Fitting a two-helix minibinder to a putative pre-16S rRNA nuclease

A proline, its side chain closed into a ring, sits among valine, alanine and leucine residues on a strand of our target, a putative pre-16S rRNA nuclease from the Parcubacteria group. A 65-residue minibinder lies against this strand. All structures and binding effects here are predicted by computation rather than measured.

Target sequence: MRVLGIDYGTKRIGVAIGDSEAKVAVPLATLEMKNVKLKMQNVVSEIVRIMKEEDIELVVMGQGGKGSMEAKVREFAQRLRKFVPVEIVDEHFTTVQVERAMKGYGKARKGIDKDAAAAALILQGWLDRLAKA

Starting binder: MIKEIIKFLEIVMQKLENQIERIKRSGKNDPKARKLLKILKRLYRRAKKFYKKAKKEFEEEEAEQ

Backbone model:
Amino acid sequence: MRVLGIDYGTKRIGVAIGDSEAKVAVPLATLEMKNVKLKMQNVVSEIVRIMKEEDIELVVMGQGGKGSMEAKVREFAQRLRKFVPVEIVDEHFTTVQVERAMKGYGKARKGIDKDAAAAALILQGWLDRLAKA
Amino acid sequence: MIKEIIKFLEIVMQKLENQIERIKRSGKNDPKARKLLKILKRLYRRAKKFYKKAKKEFEEEEAEQ
């Protein structure tokens, strides 16, 4: 089963792709979010395009921590649920939390796709737990 | 941070290499095996591309110190 991982952010969305048979996830892309409504629709459309091209059957999203980000994650998930099932997962005990704690350390680094890497770590954590369920 | 990404990608690439090799050694050529092999190879290429980029970024950071 082909699975897409998403690390939601208000400015950028990290995207990863994996397979439940292979049990591995890899970074795919970072999508830019803008402040205008039409840009939100464009990001959702781009994810739907990826879902169709890659035969995605499930989307896995990080919960977004605590507070206002959690509500935004749920709203974005509802938009995607029109096309594919979406699971929201707790990030408490994954490498992603370590990376998020260090996020402000190096400032923005050009040439590296941190958001796509975070999405891959989220998806990999879910894939690892899938075998235990 | 970038060191952890590199470690993750090395593990993923090794898992993918092992799975690809297992299918090739099995001699299986049915439609399911061919599809899985294509998926694994695509995932490997994506991981390797990202890995090379992460390694280059890490090496540039070390040189700037």
């Amino acid at each position: 089963m082909r699975v897409l991982g998403i690390d939601y952010g208000t400015k950028r969305i990290g995207v990863a792709i994996g397979d439940s048979e292979a049990k591995v996830a890899v970074p795919l892309a970072t999508l830019e979010m803008k402040n205008v409504k039409l840009k939100m629709q464009n990001v959702v459309s781009e994810i739907v395009r990826i879902m169709k091209e890659e035969d995605i059957e499930l989307v896995v999203m990080g919960q977004g921590g605590k507070g206002s980000m959690e509500a935004k994650v749920r709203e974005f998930a509802q938009r995607l649920r029109k096309f594919v099932p979406v699971e929201i997962v707790d990030e408490h005990f994954t490498t992603v939390q370590v990376e998020r704690a260090m996020k402000g350390y190096g400032k923005a680094r050009k040439g590296i796709d941190k958001d796509a890497a975070a999405a891959a770590l989220i998806l990999q954590g879910w894939l690892d737990r899938l075998a235990k369920a | 941070m970038i060191k952890e990404i590199i470690k993750f990608l090395e593990i993923v690439m090794q898992k993918l290499e092992n799975q690809i090799e297992r299918i090739k050694r099995s001699g299986k050529n049915d439609p399911k095996a061919r599809k899985l092999l294509k998926i694994l190879k695509r995932l490997y290429r994506r991981a390797k591309k990202f890995y090379k980029k992460a390694k280059k970024e890490f090496e540039e950071e070390e040189a700037e110190q």

On the binder's first helix, Phe8 meets target Ala120, Leu121 and Gln124, while Val12, Lys15 and Leu16 gather around target Val24. The second helix covers target Val26 and that proline, Pro27, and reaches the target's charged Arg2, Asp19 and Glu54. Each mutant is made from the best design so far, the incumbent, and its replacements carry forward only if it does better.

Would changing binder Ile2 to Thr and Ile39 to Val raise or lower binding? Prediction: neither; binding likely stays about the same. Thr2 still rests on target Ile112, and Val39 on target Arg2 and Asp19, so smaller branched side chains appear adequate.

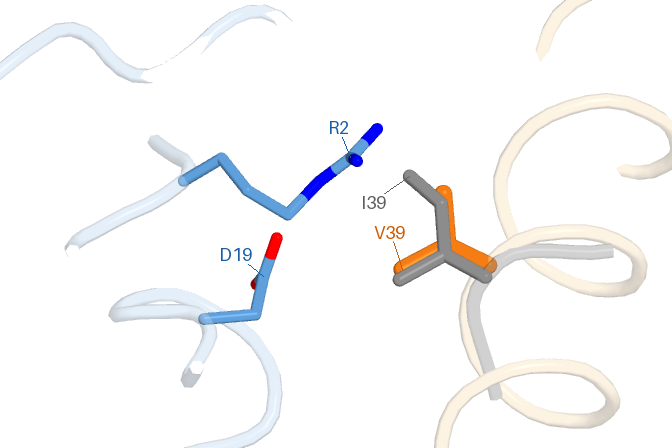
Ile39 to Val beside target Arg2 and Asp19, with the old side chain gray, the new one orange and target residues blue. These views use one predicted model apiece and draw its polar contacts as dashes; only those that persist from model to model count as bonds in the text.

Would you expect Phe8 to Trp, Leu9 to Ser and Leu36 to Ser to help the binder engage? Prediction: no, engagement seems unaffected. The binder shifts, and Trp8 lies against target Val98 and Ala120. Ser9 lets go of target Pro27, Ser36 grazes target Arg2, and binder Gln19 moves its hydrogen bond from target Ala22 to Glu21. The new contacts may offset the losses.

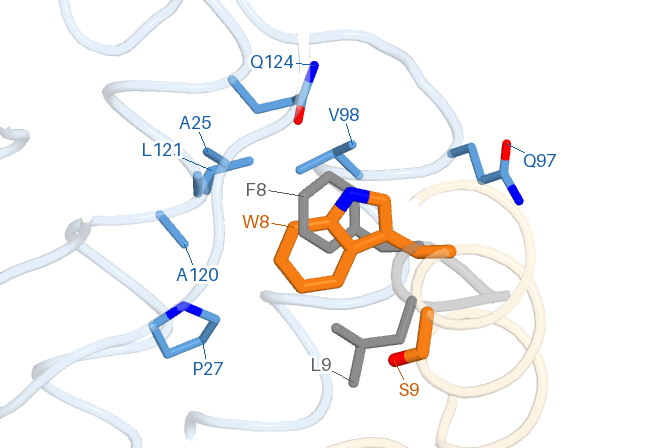
Phe8 to Trp and Leu9 to Ser, with target Pro27, Val98, Ala120 and Leu121.

How do Ile5 to Val, Leu40 to Gly and Glu57 to Leu alter the interaction? Prediction: it is diminished. Binder position 5 loses target Ala117, and position 57 gives up target Ile112 for a faint touch on Tyr105. Leu40 has little contact to lose, but flexible glycine may destabilize its helix.

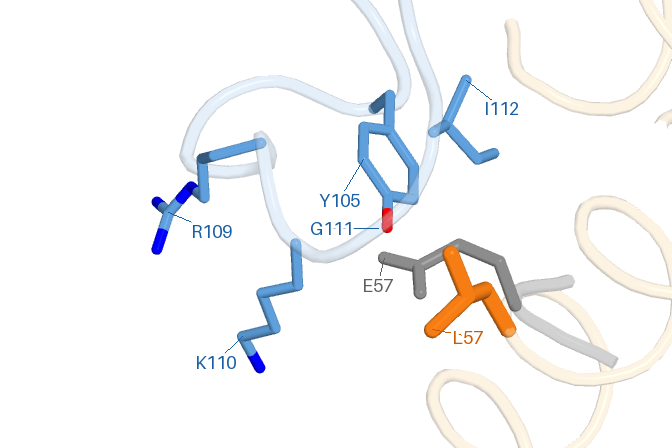
Glu57 to Leu, with target Tyr105 and Ile112.

Phe8 to Ala with Leu36 to Val: keep or toss? Prediction: toss; binding worsens greatly. The mutant cannot be placed reliably on the target. Since Leu36 only brushes target Glu21, the likelier cause is removing the ring that covers target Ala120, Leu121 and Gln124.

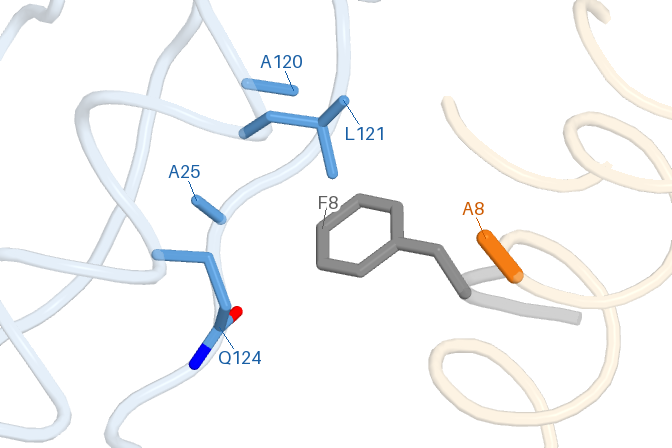
Phe8 to Ala, with target Ala120, Leu121 and Gln124.

Does a mutant with Leu36 to His and Arg46 to Tyr retain, exceed or fall short of the incumbent's binding? Prediction: it exceeds it and becomes the incumbent. His36 hydrogen-bonds to target Asp19 and settles against Glu21. Tyr46 trades arginine's salt bridge to target Glu54 for a hydrogen bond, keeps target Val26 and Leu28, and adds Ile17. A ring tipped with a hydroxyl plausibly suits this greasy patch with its acidic rim, though either replacement could supply the gain.

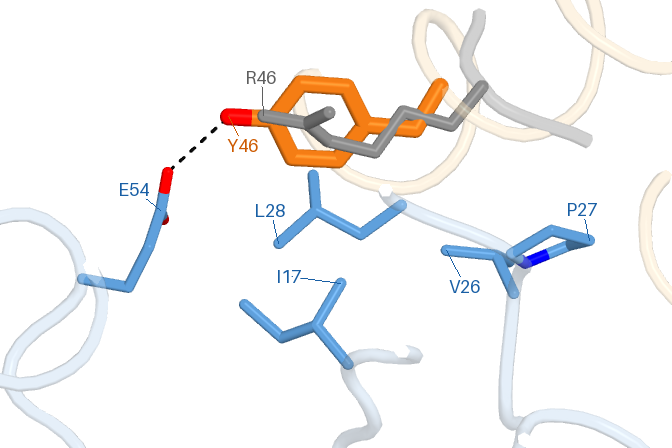
Arg46 to Tyr, with target Ile17, Val26, Leu28 and Glu54.

Would Phe8 to Ile and Leu16 to Phe raise or lower binding? Prediction: lower it sharply, most likely. No dependable bound arrangement emerges. Isoleucine may be a poor substitute for the flat ring against the target helix, or Phe16 may crowd target Val24, where leucine fits.

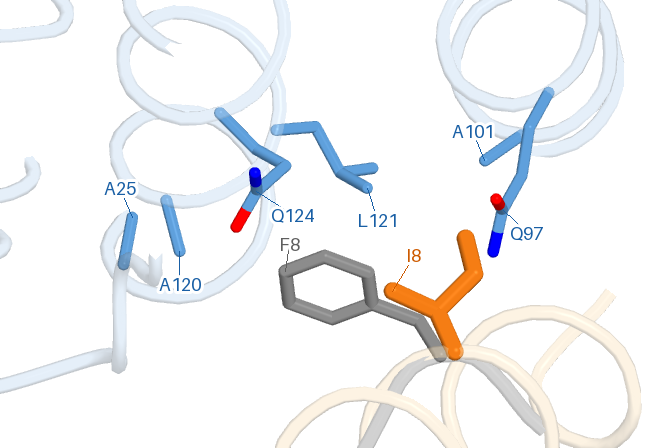
Phe8 to Ile, overlaid on the incumbent's pose, with target Ala120, Leu121 and Gln124.

Should Val12 to Phe and Glu64 to Leu help the binder engage? Prediction: no, they should hinder it severely. The binder's placement becomes uncertain. Glu64 has no lasting target contact, whereas Val12 sits directly on target Val24, which suggests too little room for a ring at position 12.

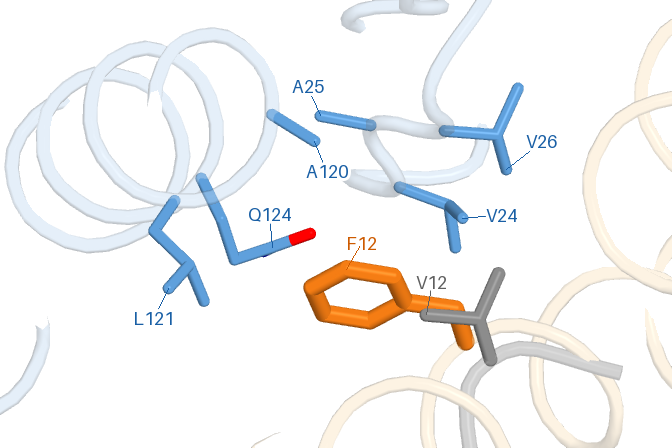
Val12 to Phe, with target Val24, Ala25 and Val26.

What do Met1 to Ser and Pro31 to Arg do to the interaction? Prediction: it is enhanced, and both replacements carry forward. Met1 only skims target Ala101 and Gly104, while the backbone of Ser1 hydrogen-bonds to the backbone of target Ala101 and Lys103. A smaller side chain may let the chain end approach. Position 31 stays clear of the target, so contacts cannot explain any contribution it makes.

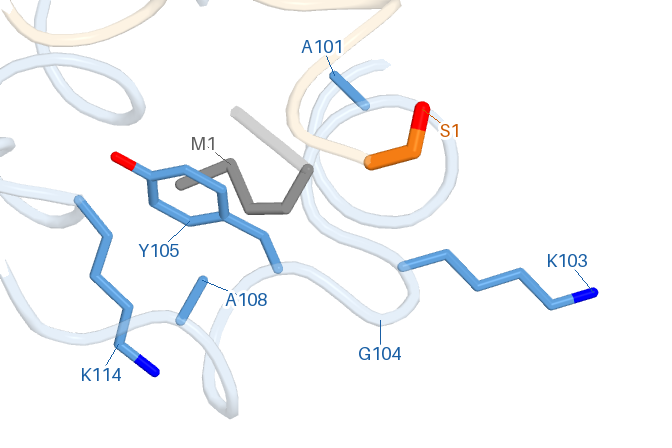
Met1 to Ser, with target Ala101, Lys103 and Gly104.

Arg42 to Lys with Phe50 to Ala: keep or toss? Prediction: either; binding is about the same, so the incumbent stays. Lys42 preserves the salt bridge to target Glu54. Ala50 keeps target Pro27 but loses Ile112 and Asp113. Binder Lys53 now reaches that aspartate, perhaps compensating.

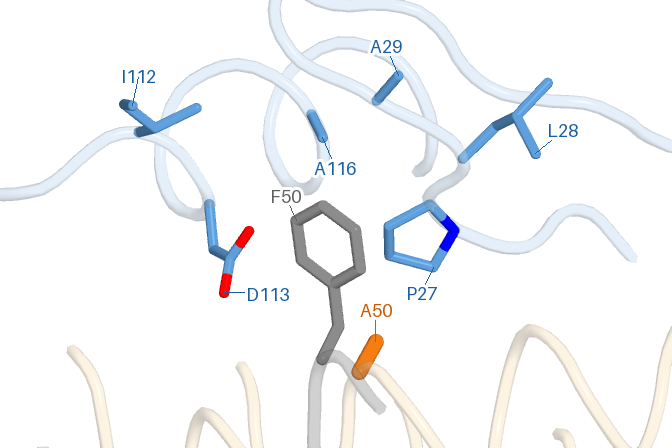
Phe50 to Ala, with target Pro27, Ile112 and Asp113.

With Leu9 to Phe, Phe50 to Arg and Glu57 to Ile, does binding match, exceed or fall short of the incumbent's? Prediction: it falls far short. Arg50 gains a salt bridge to target Asp113 and a hydrogen bond to the target's Leu28 backbone, Phe9 adds target Tyr105, and Ile57 leans on target Arg109. However, position 50 leaves target Pro27 and Ile112, and binder Ser1 loses its backbone bonds. Those losses, or the cost of partly burying a charge, may outweigh the gains.

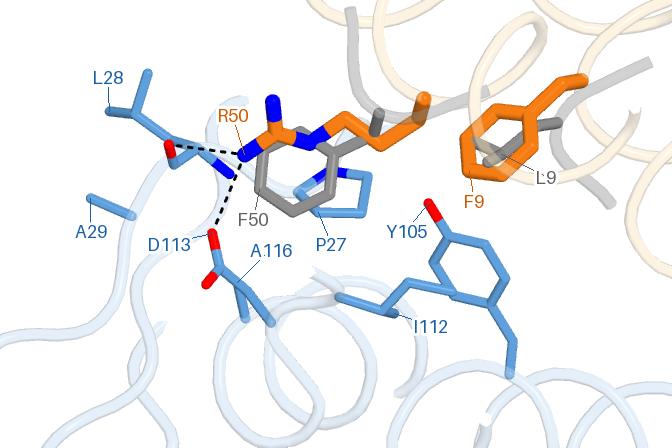
Phe50 to Arg and Leu9 to Phe, with target Pro27, Leu28, Tyr105 and Asp113.

Would Glu4 to Tyr, His36 to Phe and Ile39 to Thr raise or lower binding? Prediction: raise it, most likely, making this mutant the incumbent. Position 4 moves from target Ala101 to Leu121. Phe36 rests on target Glu21 and Ala22, where histidine by now makes only glancing contact. Thr39 stays against target Arg2 and Asp19 and adds a hydrogen bond to the arginine. Its hydroxyl seems suited to those charged neighbours, but the credit cannot be divided among the replacements.

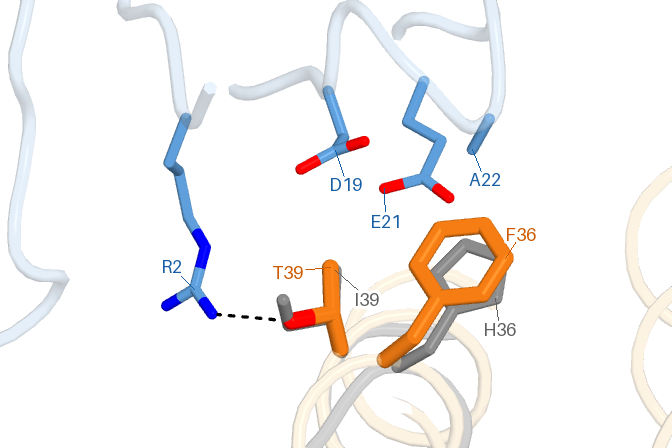
Ile39 to Thr and His36 to Phe, with target Arg2, Asp19, Glu21 and Ala22.

Would you expect Ala47 to Asp and Phe50 to Trp to help engagement? Prediction: no, they should hinder it greatly. The binder shifts, and neither new residue holds a target contact. Ala47 faces target Val26, a nonpolar surface likely to disfavor a carboxylate, and tryptophan may be too bulky beside target Pro27.

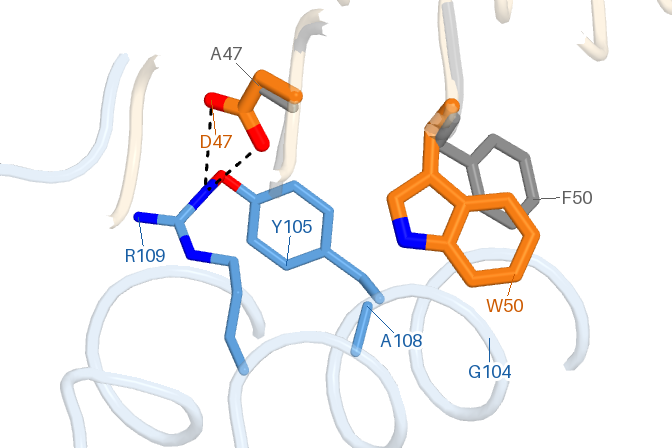
Phe50 to Trp and Ala47 to Asp, with the incumbent overlaid on the mutant's pose, near target Tyr105 and Arg109.

How do Arg42 to Leu and Glu61 to Asp alter the interaction? Prediction: they leave it essentially unaltered. Leu42 loses the salt bridge to target Glu54 but also removes a positive charge near target Arg2, while Asp61 pairs with target Arg109. These effects may cancel.

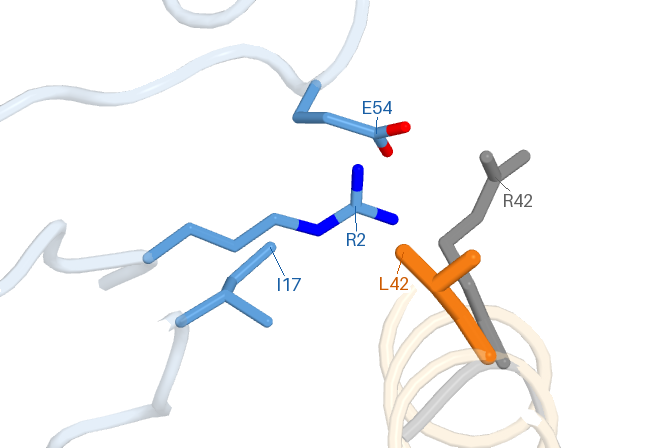
Arg42 to Leu, with target Arg2, Ile17 and Glu54.

Leu40 to Glu with Lys53 to Ser: keep or toss? Prediction: toss; binding worsens. The original residues merely brush target Ala22 and Gly111, so their own contacts explain little. Elsewhere, binder Ile2 loses its packing on target Ile112 and binder Glu57 its hydrogen bond there, suggesting an indirect effect on how the helices sit.

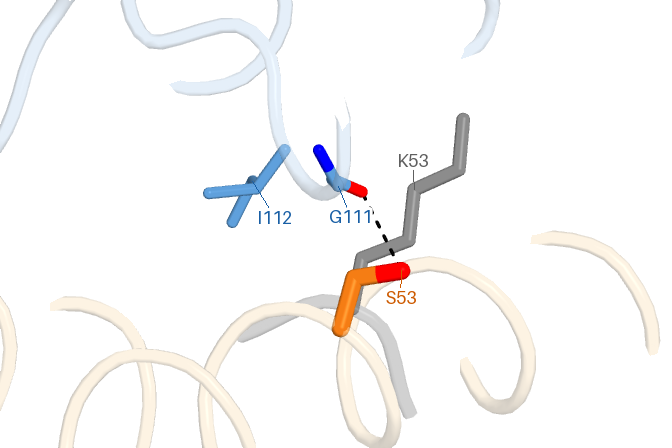
Lys53 to Ser, with target Gly111 and Ile112.

Does combining Ile2 to Lys, Arg42 to Lys and Phe50 to Ile retain, exceed or fall short of the incumbent's binding? Prediction: it falls far short. Lys2 leaves target Tyr105 and Ile112, Ile50 keeps only target Pro27, and Lys42 behaves like arginine. Since Lys42 with Ala50 is tolerated in an earlier incumbent, suspicion falls on the charge at position 2 or isoleucine's branched shape at 50.

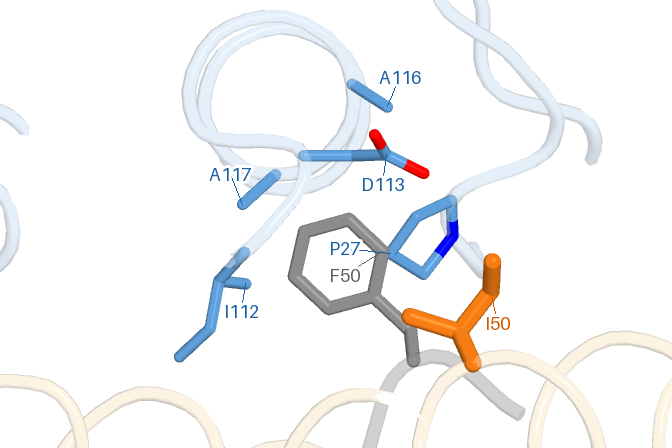
Phe50 to Ile, with target Pro27, Ile112, Asp113 and Ala116.

Would Phe8 to Met, Arg42 to Tyr and Leu43 to Lys raise or lower binding? Prediction: lower it greatly, most likely. There is no trustworthy complex to inspect. Losing the ring at position 8 and bringing a charge to target Ile17, where Leu43 rests, are both plausible causes, and Tyr42 cannot be ruled out.

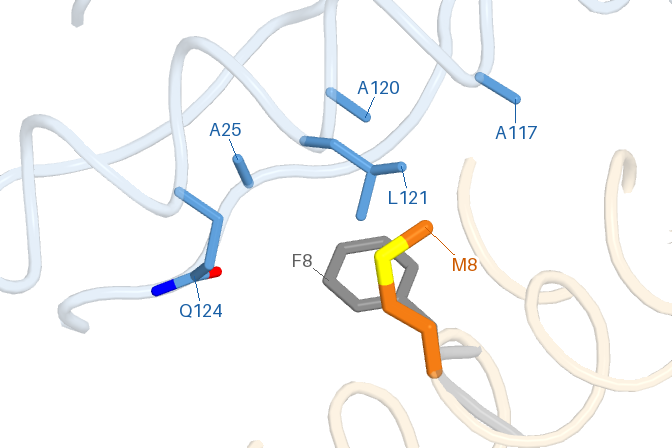
Phe8 to Met, overlaid on the incumbent's pose, with target Ala120, Leu121 and Gln124.

Should Leu43 to Tyr and Phe50 to Asn help the binder engage? Prediction: no, they should hinder it badly. Tyr43 spreads from target Ile17 onto Gly18, Asp19 and Val26, yet binder Thr39 loses its packing and binder Tyr46 its hydrogen bond to target Glu54. The larger ring may displace its neighbours. Polar Asn50, meanwhile, retains only target Pro27.

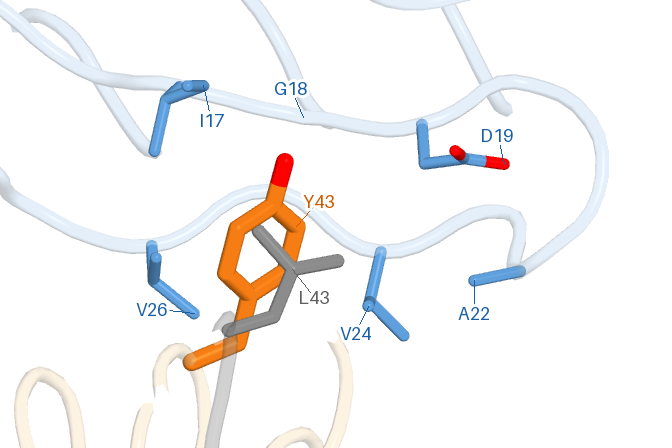
Leu43 to Tyr, with target Ile17, Gly18, Asp19 and Val26.

What do Gln19 to Tyr, Ala47 to Leu and Phe50 to Val do to the interaction? Prediction: it is greatly diminished. With no convincing placement, we can only reason from the old contacts. Tyrosine may forfeit Gln19's hydrogen bond to the target's Ala22 backbone, leucine may crowd target Val26, and valine may fit poorly by target Pro27.

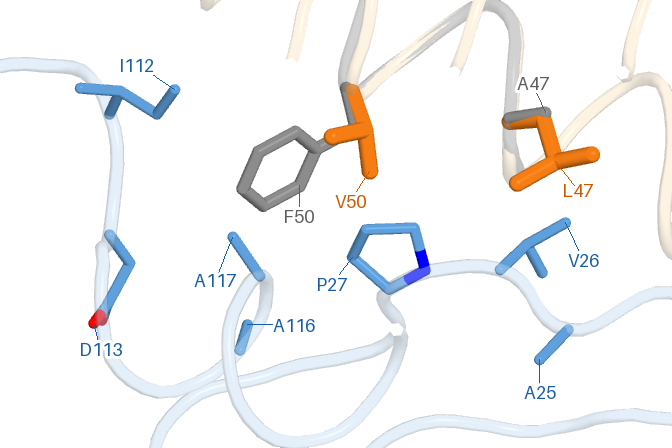
Phe50 to Val and Ala47 to Leu, overlaid on the incumbent's pose, with target Val26, Pro27 and Ile112.

Phe8 to Val, Thr39 to Asn and Glu61 to Arg: keep or toss? Prediction: toss; binding worsens. Asn39 hydrogen-bonds to target Asp19 instead of Arg2, and Arg61 to the backbone of target Tyr105. But Val8 no longer reaches the target helix, and binder Tyr4 and Phe50 lose packing, which the new polar contacts apparently cannot repay.

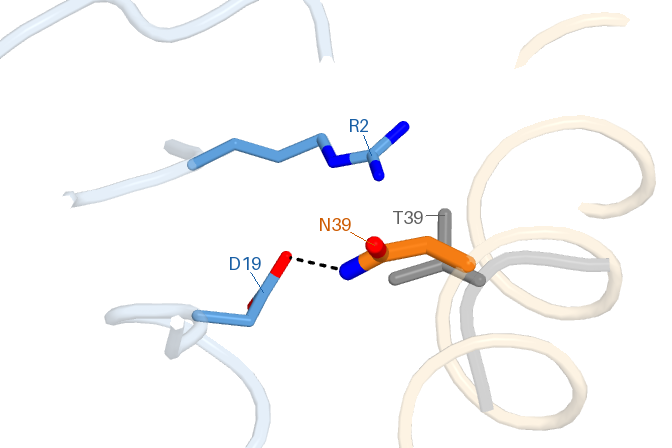
Thr39 to Asn, with target Arg2 and Asp19.

The best design therefore carries Met1 to Ser, Glu4 to Tyr, Pro31 to Arg, Leu36 to Phe, Ile39 to Thr and Arg46 to Tyr. It is predicted to bind far better than the start, with a confidently modelled interface.

Final binder: SIKYIIKFLEIVMQKLENQIERIKRSGKNDRKARKFLKTLKRLYRYAKKFYKKAKKEFEEEEAEQ

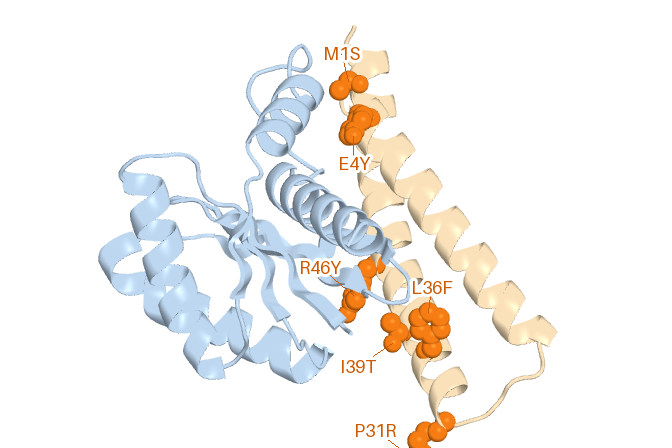
The whole final complex, target pale blue and binder pale orange, with side chains that differ from the start as orange spheres.

What does this target want? On the binder's first helix, the predictions favor an aromatic residue at position 8, against target Ala120, Leu121 and Gln124. Tryptophan is tolerated with a shift, while every mutant without a ring there fares worse, although each carries other replacements too. They also favor compact Val12 on target Val24, uncharged residues at 2 and 5 near target Ile112, and Ser1 and Tyr4 beside the target's helices.

On the second helix, the favored combination has Phe36 on target Glu21 and Ala22, Thr39 bonding to target Arg2, Leu43 on target Ile17, small Ala47 on target Val26, and Tyr46 spanning the nonpolar strands and target Glu54. Phe50 packs broadly around target Pro27 but appears dispensable in one setting, where alanine serves; all its other replacements occur in much poorer mutants. The salt bridge from position 42 seems negotiable. The predictions argue against extra bulk at 12, extra bulk or charge at 43 and 47, glycine or glutamate at 40, and new polar contacts bought at the expense of nonpolar packing.